The binder covers a surface of loops in the C-terminal half of the target sequence, where aromatic side chains lie among serines, threonines and accessible backbone groups. The target is a BspA family leucine-rich repeat surface protein from Mycoplasma capricolum, possibly just one domain of it, and the binder is an antibody Fv. Every structure and binding outcome here is computed, and none comes from an assay.

Target sequence: MSNWNTSKVTNMSSMFYDAKLFNKNISKWDISHVTNISKMFWGASSFDQDLSKWNTTSVINFASFSDNQNKNFN

Starting Fv: VH: EVQLQQSGAELVRAGSSVKMSCKASGYTSTFAFMNWVKQRPGQGLEWIGYIHPGSGRAKYNEKFKGKTTLTVDKSSSTAYMQLRSLTSEDSAVYFCARLDLGRGLDALEYWGQGTTLTVSS VL: DIQMTQTTSSLSASLGDRVTISCRASQDIGRELNWYQQKPDGTVKLLIYYASNLHSGVPSRFSGSGSGTDYSLTISNLEQEDIATYFCQQVDNNVFTFGGGTKLEIK

Structure prediction before any mutation:
């Protein structure tokens, strides 16, 4: 999952919605063409990866992105 | 820790424009949005809009379209807000506040100290 | 647009009291509600995110609750440093809306 080719993905809405056990390192994903990340981590209570390097220049919709504080991000 | 330093107080004449700044320091995140918030004396907080520092894409509260322009300078990690056609209703404290989705929060986690704008006739 | 209402604009309480500040949304906001503290010197800090989660470094005497349209911030064992104005805030479709604020005073 962490090494998936995401470079052509445009919509990641709800991808890990309510994924209570998900905590894979996806920090290297290319999201430069993603426009919708709404609800992506809502209810993903175990998710704790540093996403600070994600290229969010195309993101338009981030509503309800997450309900958890990401502790790996300083 | 992220710190937001805002430019100093401004006293300007009605009808003119003003540009204020908000410089981010600490660590750099590409997953952040700089927000601006207005507070008139003795009143509550009112959201103006945000700007994505990487793309320069901005979204405005409809009430503030036509009044405000948000810009960024990536090389200095500084966001700017310009207010035009100033009236006494623009006299307020203006805050910048940072939303950092990389931390998993849809909340204004870090706030600047505020810039006081006084518009005189 | 969603409207956020804090019907109590100011509130007086004594040190050590338990204080509850209310916030009502004009429609169901799915617990997407944050609380902020503005000290008398003007500084603003995030207290609570997603209705009930305590932000890092916030004392445990603060708590949030609610669902649907009705939300509350509770301060147990009130301290002098808690003199502030408290704002609720929601996000809907990347639009941010604040409540009118509740000023907390020590009597």
């Amino acid at each position: 999952m962490s090494n998936w080719n995401t470079s052509k993905v445009t919509n990641m809405s709800s991808m890990f919605y309510d994924a209570k056990l998900f905590n894979k390192n996806i920090s290297k994903w290319d999201i430069s063409h993603v426009t919708n990340i709404s609800k992506m981590f809502w209810g993903a209570s175990s998710f704790d990866q540093d996403l600070s390097k994600w290229n969010t220049t195309s993101v338009i919709n981030f509503a309800s992105f997450s309900d958890n504080q990401n502790k790996n991000f300083n | 820790e992220v710190q937001l330093q805002q430019s100093g107080a401004e006293l300007v004449r009605a009808g003119s424009s003003v540009k204020m700044s908000c410089k981010a320091s600490g660590y750099t995140s590409t997953f952040a949005f700089m927000n601006w918030v207005k507070q008139r004396p003795g009143q509550g907080l009112e959201w103006i809009g945000y700007i994505h520092p990487g793309s320069g894409r901005a979204k405005y509260n409809e009430k503030f379209k036509g009044k405000t322009t948000l810009t960024v300078d990536k090389s200095s990690s500084t966001a700017y807000m310009q207010l035009r056609s100033l009236t006494s209703e623009d006299s307020a404290v203006y805050f910048c506040a940072r939303l950092d989705l990389g931390r998993g929060l849809d909340a204004l986690e870090y706030w600047g100290q505020g810039t006081t704008l006084t518009v005189s006739s | 647009d969603i409207q956020m209402t804090q019907t109590t604009s100011s509130l007086s309480a004594s040190l050590g009291d338990r204080v509850t500040i209310s916030c009502r949304a004009s429609q169901d906001i799915g617990r997407e509600l944050n609380w902020y503290q503005q000290k008398p010197d003007g500084t603003v800090k995030l207290l609570i995110y997603y209705a009930s989660n305590l932000h890092s470094g916030v004392p445990s005497r603060f708590s949030g609750s609610g669902s649907g349209t009705d939300y509350s911030l509770t301060i147990s064992n009130l301290e002098q440093e808690d003199i502030a104005t408290y704002f609720c805030q929601q996000v809907d479709n990347n639009v941010f809306t604040f409540g009118g604020g509740t000023k907390l005073e020590i009597k």

The prefixes H: and L: mark the binder's heavy and light chains, and residues without a prefix belong to the target. Numbering runs sequentially along each chain and follows no antibody scheme.

In the starting model, CDR-H1 hydrogen-bonds to Ser52, Trp54 and Thr56 through H:Thr30, while H:Phe31 sits among Ile37, Leu51, Trp54, Thr56 and Phe65. CDR-H2 meets Thr56 and Thr57, side chains from both chains surround Phe62, and the light chain also covers Trp42, Ser64 and Asp67 to Gln69. Each design is made from, and compared with, the best one so far, called the template.

Predicted status of H:H52P/H:R57H/H:D100P/L:G30L: affinity diminished versus the starting template. Beforehand, H:His52 hydrogen-bonds to Thr56 and H:Arg57 to the Thr57 backbone, while the other two positions make little or no contact. The design cannot be placed reliably on the target. Loss of the CDR-H2 bonds is a plausible cause, though the prolines could also distort their loops.

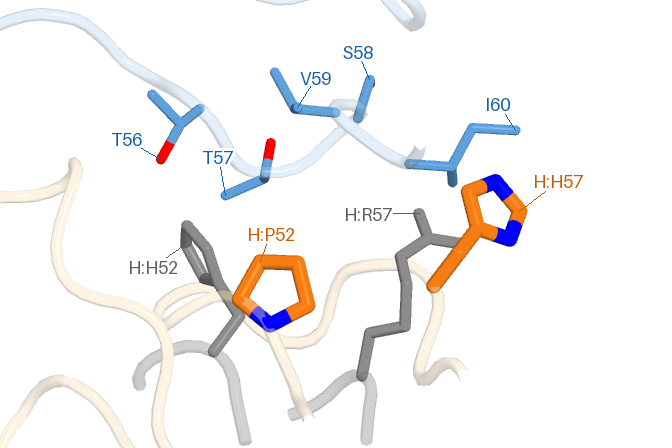
H:H52P/H:R57H beside target Thr56 to Ile60, with old side chains in gray, new ones in orange and target residues in blue. In every panel, a dashed line is a polar contact in that particular model; some don't hold up in repeat predictions, and the text doesn't count them.

H:D106I renders the binder more potent at binding the target in the prediction. In CDR-H3, H:Asp106 only grazes Phe62, Ser64 and Ser66, whereas isoleucine rests against Phe62, Ser64 and Phe65. A branched hydrocarbon probably suits these aromatic neighbours better than a carboxylate, which is costly to remove from water. This design becomes the template.

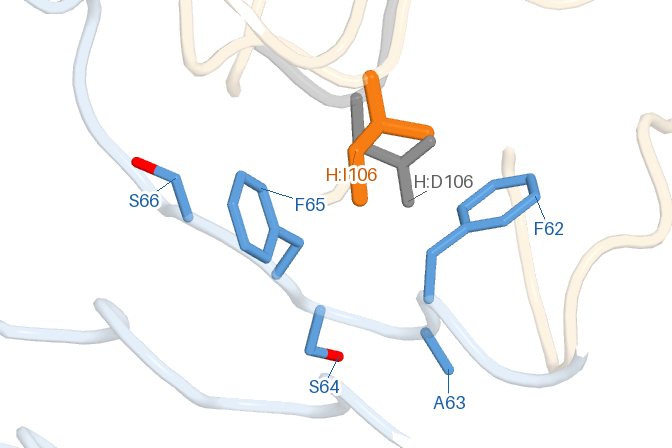
H:D106I with target Phe62, Ser64, Phe65 and Ser66.

Computed affinity after H:G104D stands below that of the template. The CDR-H3 glycine lightly brushes Ser66, Asn68 and Phe73. Aspartate adds a hydrogen bond to Ser66 and leans on Phe73, while H:Ser29 loses its bond to the Ser52 backbone. The cost of placing a charge in partly nonpolar surroundings may outweigh the new contacts, and the glycine stays.

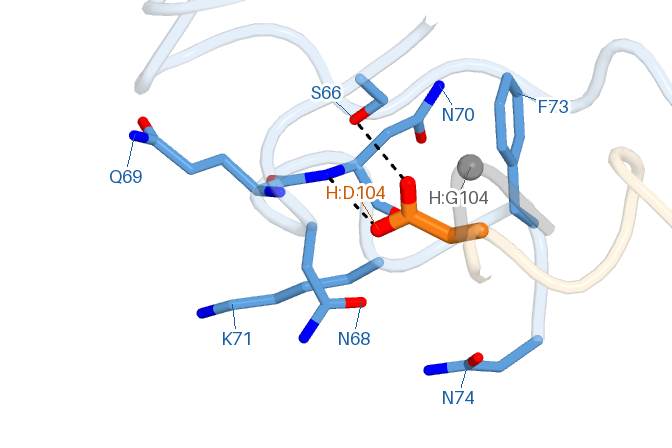
H:G104D with target Ser66, Asn68 and Phe73.

Here's my read on the prediction for H:R103Y: probably a gain in affinity. The CDR-H3 arginine hardly reaches Phe73 and Asn74, but tyrosine lies against Asp50, Ser52 and Phe73. Next door, H:Gly102 gains a backbone-to-backbone hydrogen bond with Leu51. The ring may seat the loop better than a long, flexible side chain does, and it is carried forward.

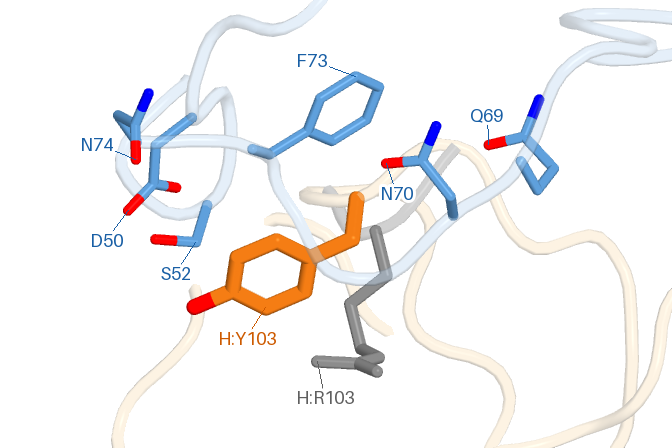
H:R103Y with target Asp50, Ser52, Phe73 and Asn74.

Applied to this binder, H:H52R/H:I106V/L:G30Y/L:Y50F is predicted to be severely detrimental to binding. In the template, H:His52 hydrogen-bonds to Thr56, H:Ile106 contacts Ser64 and Phe65, L:Tyr50 meets Trp42 and Asp67, and L:Gly30 skims Trp42. No dependable bound structure emerges for the design. Arginine may fit poorly in the histidine's place, but any of the four substitutions could contribute.

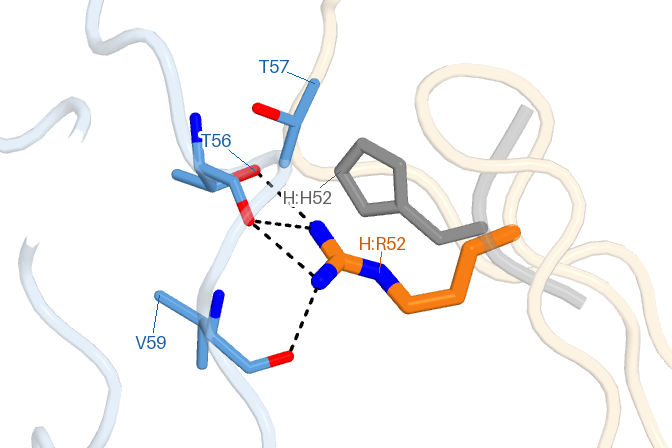
H:H52R with target Thr56, Thr57 and Val59.

Modelled status of H:S29R: affinity reduced from the template's. The CDR-H1 serine touches Ser52 and hydrogen-bonds to its backbone. Arginine keeps the contact without the bond, and neighbouring H:Thr30 loses its bond to the Lys53 backbone. A short hydroxyl side chain seems better matched to this close approach between the loops.

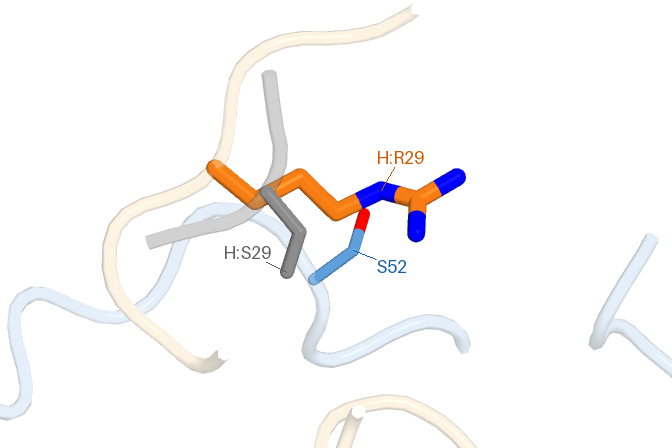
H:S29R next to target Ser52.

H:L105Y is expected to render the binder less potent. In this template the CDR-H3 leucine makes only a glancing contact with Lys71, and tyrosine does no more at Ser66 and Gln69. Some contacts appear elsewhere, but H:Thr30 loses bonds to the Ser52 and Lys53 backbones and H:Phe31 leaves Ile37. Accommodating the ring may shift the binder at the expense of CDR-H1.

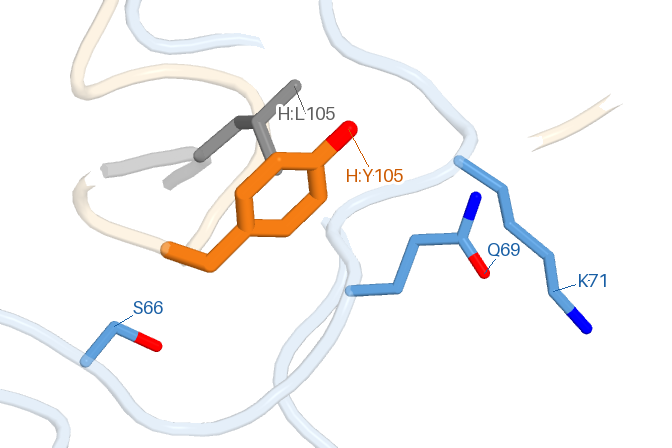
H:L105Y with target Ser66, Gln69 and Lys71.

Predicted affinity after H:L99N/H:Y103F/L:S56D/L:N94S stands far below that of the template. H:Leu99 ordinarily flanks Phe62, L:Asn94 hydrogen-bonds to Asn61 and the backbone of Phe62 and Ala63, and H:Tyr103 meets Asp50, Ser52 and Phe73. L:Ser56 has no lasting contact. The design's position on the target is too uncertain to read. Disturbing the surroundings of Phe62 from both chains is a reasonable explanation, although no substitution is isolated.

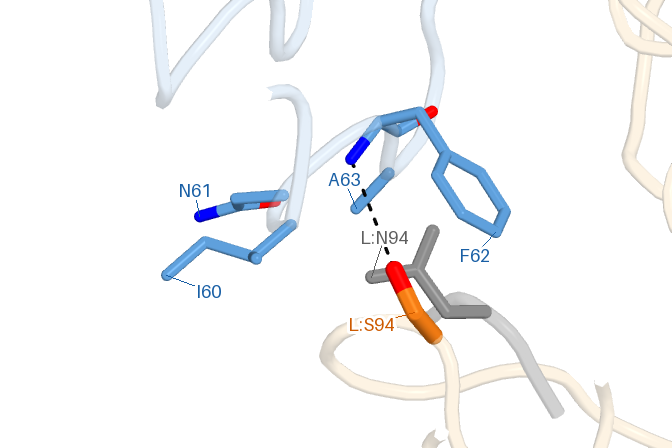
L:N94S with target Ile60 to Ala63.

My read on L:E32D, as modelled: probably a large loss in affinity. The CDR-L1 glutamate lies along Trp42 and Ser64 and hydrogen-bonds to the serine. With aspartate, the binder finds no convincing placement. Since the charge is unchanged and only a methylene is removed, reach appears to be what matters here.

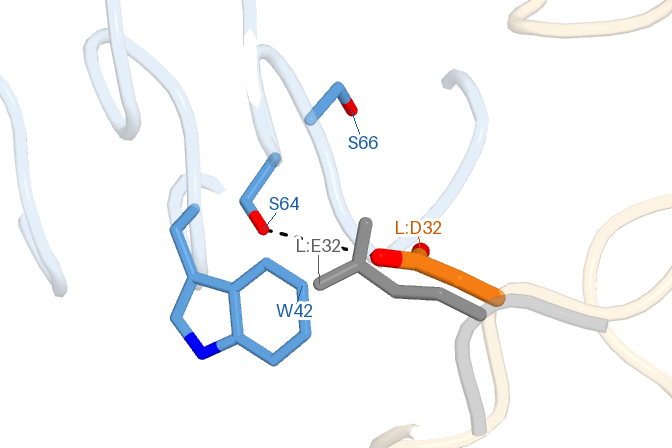
L:E32D with target Trp42, Ser64 and Ser66.

Applied to the same template, H:Y110W is predicted to be detrimental to binding. Neither residue, at the end of CDR-H3, keeps a stable contact with the target. Elsewhere, H:Phe31 and H:Gly102 lose their hold on Leu51, and H:Tyr103 leaves Asp50. The effect is presumably indirect, as contacts at the substituted position do not explain it.

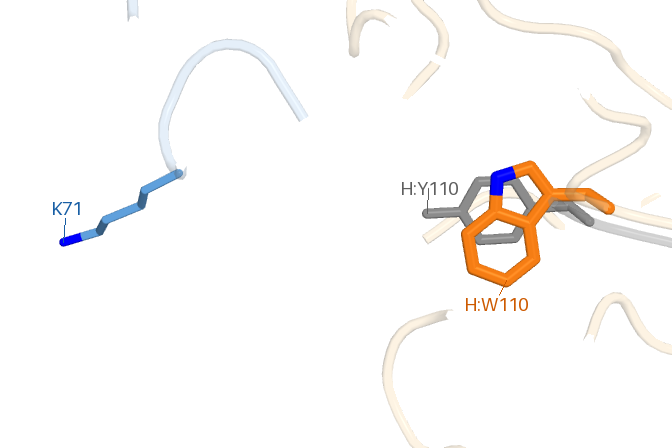
H:Y110W shown with target Lys71.

Computed status of H:F33I: affinity diminished versus the template. Both side chains reach Phe62 from CDR-H1, but with isoleucine H:Leu99 loses Phe62, and H:Phe31 loses Leu51 and Trp54. A flat aromatic ring may organize this cluster in a way that a branched aliphatic side chain cannot.

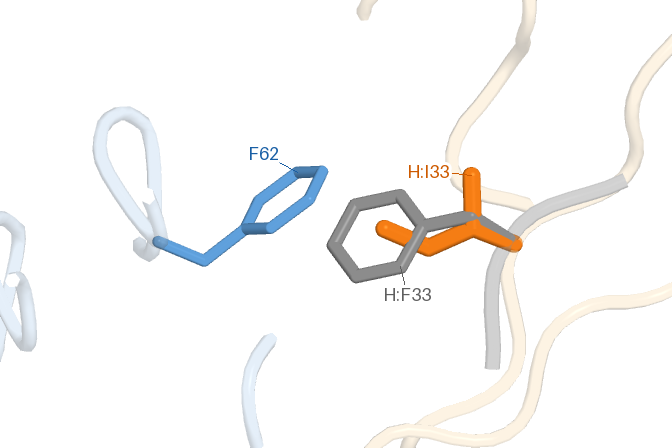
H:F33I next to target Phe62.

H:F33Y/L:G30N renders the binder more potent in the model. Tyrosine preserves the ring contact with Phe62, and the CDR-L1 asparagine settles against Trp42, which glycine scarcely reaches. H:Tyr103 also gains a hydrogen bond to Asp50 while giving up its contact with Ser52. Fuller coverage of Trp42 could help, but the credit cannot be divided. Both substitutions enter the template.

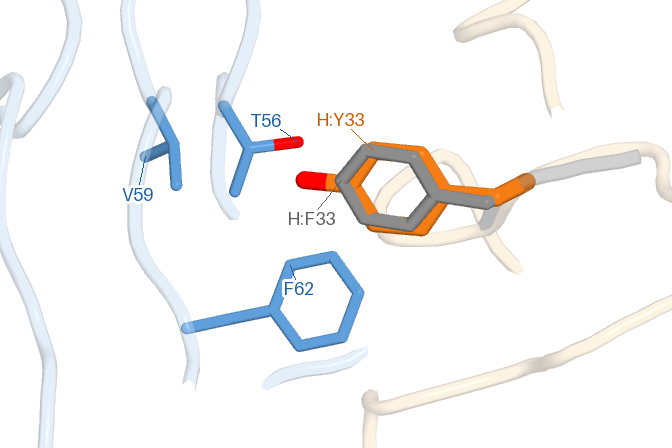
H:F33Y with target Thr56, Val59 and Phe62.

Expected affinity after H:Y33F/H:G104L/L:Y50H/L:N53K stands above that of the template. Where glycine makes only faint contacts, H:Leu104 nestles among Phe41, Phe47, Leu51, Phe65 and Ser66. The restored H:Phe33 still meets Phe62. In CDR-L2, L:His50 keeps the tyrosine's contacts with Trp42 and Asp67, and L:Lys53 bonds to the backbone of Asp67 where asparagine bonds to that of Asn68. Filling the hydrophobic pocket is the most conspicuous change, though this design alone cannot assign the gain. All four substitutions are carried forward.

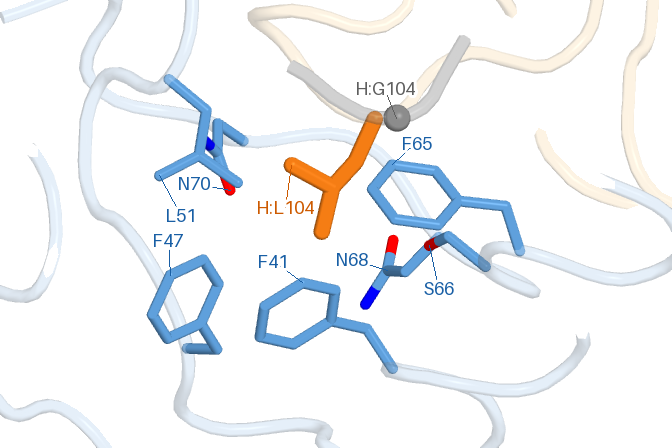
H:G104L with target Phe41, Phe47, Leu51, Phe65 and Ser66.

Here's my read on H:Y50S/H:G54P/H:G102A/H:L105I: probably a loss in predicted affinity. Serine gives up the contact of H:Tyr50 with Phe62. H:Ala102 touches Leu51 and Ser52 and bonds to Asn70, but lacks the glycine's backbone pairing with Leu51. H:Pro54 remains marginal near Thr57, and H:Ile105 meets Gln69 as leucine does. The missing ring and the altered CDR-H3 backbone are both plausible causes, and the template is unchanged.

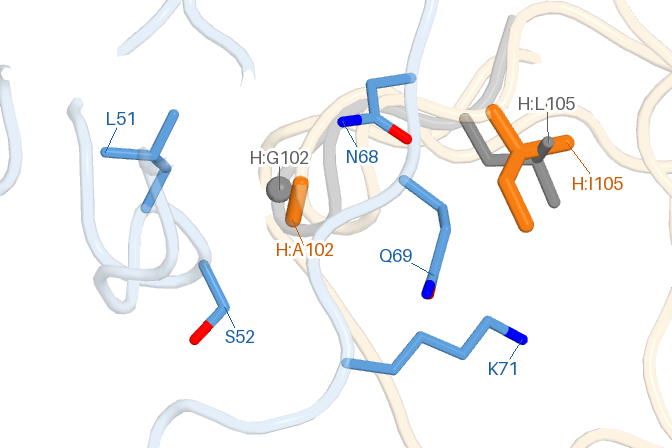
H:G102A/H:L105I with target Leu51, Ser52 and Gln69.

Applied alone, the reversion H:L104G is predicted to be detrimental to binding. Contacts with Phe41, Phe47 and Leu51 disappear, leaving a slight touch on Phe65 and Ser66. This isolates the leucine's contribution in the current template and supports the inference that burying a nonpolar side chain in this pocket helps. The leucine stays.

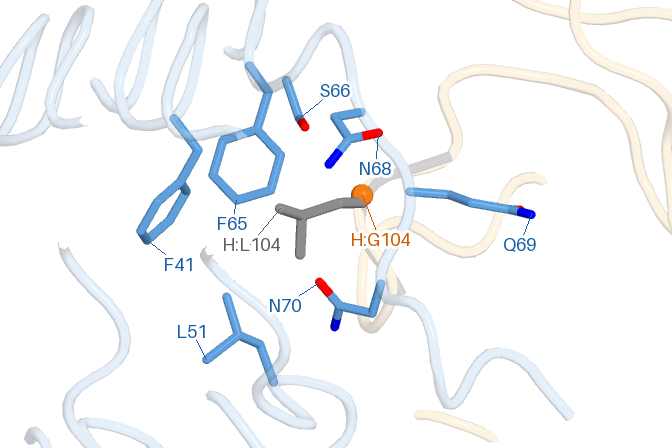
H:L104G with target Phe41, Leu51, Phe65 and Ser66.

Predicted status of H:F31W/H:H52I/L:N30L/L:N93F: affinity greatly diminished versus the template. H:Trp31 retains the phenylalanine's neighbours and adds a bond to the Leu51 backbone, and L:Phe93 reaches Phe62 where asparagine only brushes Ala63. However, H:Ile52 loses the histidine's hold on Thr56 and Thr57, L:Leu30 loosens the contact with Trp42, and H:Thr30 loses bonds to the Ser52 and Lys53 backbones. Added bulk seems a poor trade for these polar contacts, though the responsible substitution remains unknown.

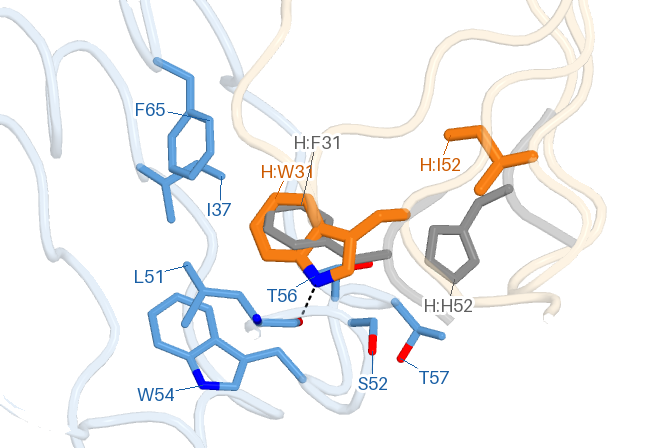
H:F31W/H:H52I with target Ile37, Leu51, Trp54, Thr56, Thr57 and Phe65.

H:T30N/L:F96L is computed to render the binder less potent. Asparagine keeps the bonds made by the threonine's main chain and touches Lys53, but does not reproduce the hydroxyl's bonds to the backbone from Ser52 to Trp54. In CDR-L3, leucine falls short of Phe62, which L:Phe96 contacts. Either loss could account for the result, and neither substitution is kept.

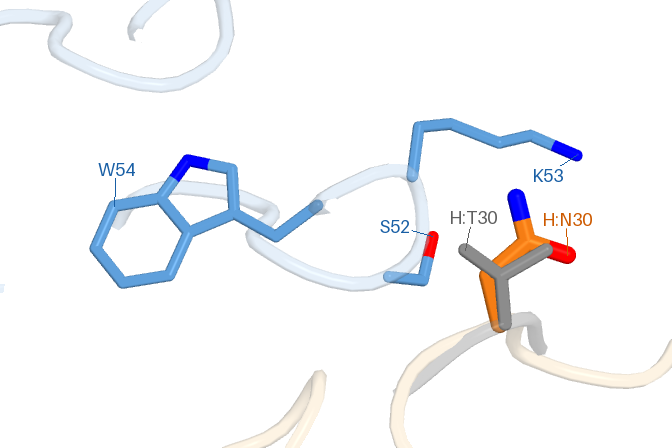
H:T30N with target Ser52, Lys53 and Trp54.

Modelled affinity after H:S55A/H:A107Y/L:V91M/L:D92Y stands above that of the template. In CDR-H3, H:Tyr107 lies against Gln69 and hydrogen-bonds to it, where alanine makes no stable contact. H:Ala55 touches Thr57 as serine does, and neither new CDR-L3 residue engages the target. H:Leu104 gains Gln69 and H:Leu105 gains Phe73, while H:Ile106 leaves Ser64 and Phe65. The tyrosine offers the most direct explanation, but it is not tested alone. All four substitutions are kept.

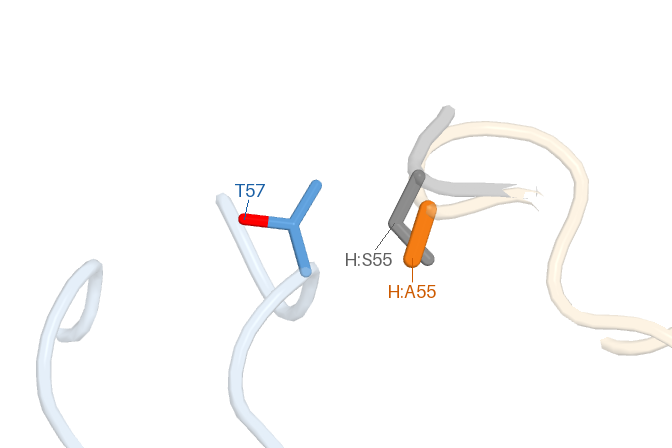
H:S55A next to target Thr57.

This last design is the best overall, with a confidently modelled interface and predicted binding far better than that of the starting Fv. It carries H:S55A/H:R103Y/H:G104L/H:D106I/H:A107Y and L:G30N/L:Y50H/L:N53K/L:V91M/L:D92Y.

Final Fv: VH: EVQLQQSGAELVRAGSSVKMSCKASGYTSTFAFMNWVKQRPGQGLEWIGYIHPGAGRAKYNEKFKGKTTLTVDKSSSTAYMQLRSLTSEDSAVYFCARLDLGYLLIYLEYWGQGTTLTVSS VL: DIQMTQTTSSLSASLGDRVTISCRASQDINRELNWYQQKPDGTVKLLIYHASKLHSGVPSRFSGSGSGTDYSLTISNLEQEDIATYFCQQMYNNVFTFGGGTKLEIK

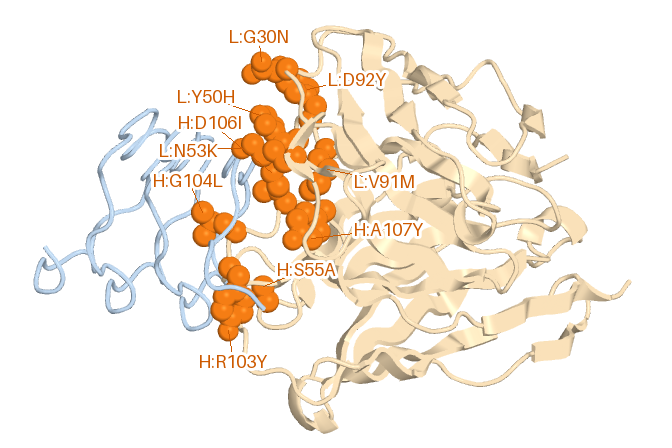
The final complex, with the target in pale blue, the binder in pale orange and side chains that differ from the start as orange spheres.

The predictions favor a CDR-H3 that brings nonpolar and aromatic side chains to this target. Single substitutions support H:Leu104 in the pocket lined by Phe41, Phe47, Leu51 and Phe65, H:Tyr103 against Asp50, Ser52 and Phe73, and H:Ile106, although its partners shift to Ser66 and Asp67 in the final model. H:Tyr107 at Gln69 has support only as part of a group. The favored designs also enclose Phe62 with H:Phe33, H:Tyr50, H:Leu99, L:Asn94 and L:Phe96. Either phenylalanine or tyrosine is compatible with H:33, whereas isoleucine fares worse.

Around that core, the predictions favor polar side chains of a particular length: small hydroxyl residues at H:29 and H:30 by the Ser52 to Trp54 backbone, histidine at H:52 for Thr56, and glutamate at L:32 for Trp42 and Ser64. The evidence for H:Thr30 and H:His52 comes from combined substitutions, while that for H:Ser29 and L:Glu32 is direct. The changes to avoid on this evidence are shortening L:Glu32, placing aspartate at H:104 or H:106, stripping rings from around Phe62, and adding bulk that finds no firm partner at H:105 or H:110.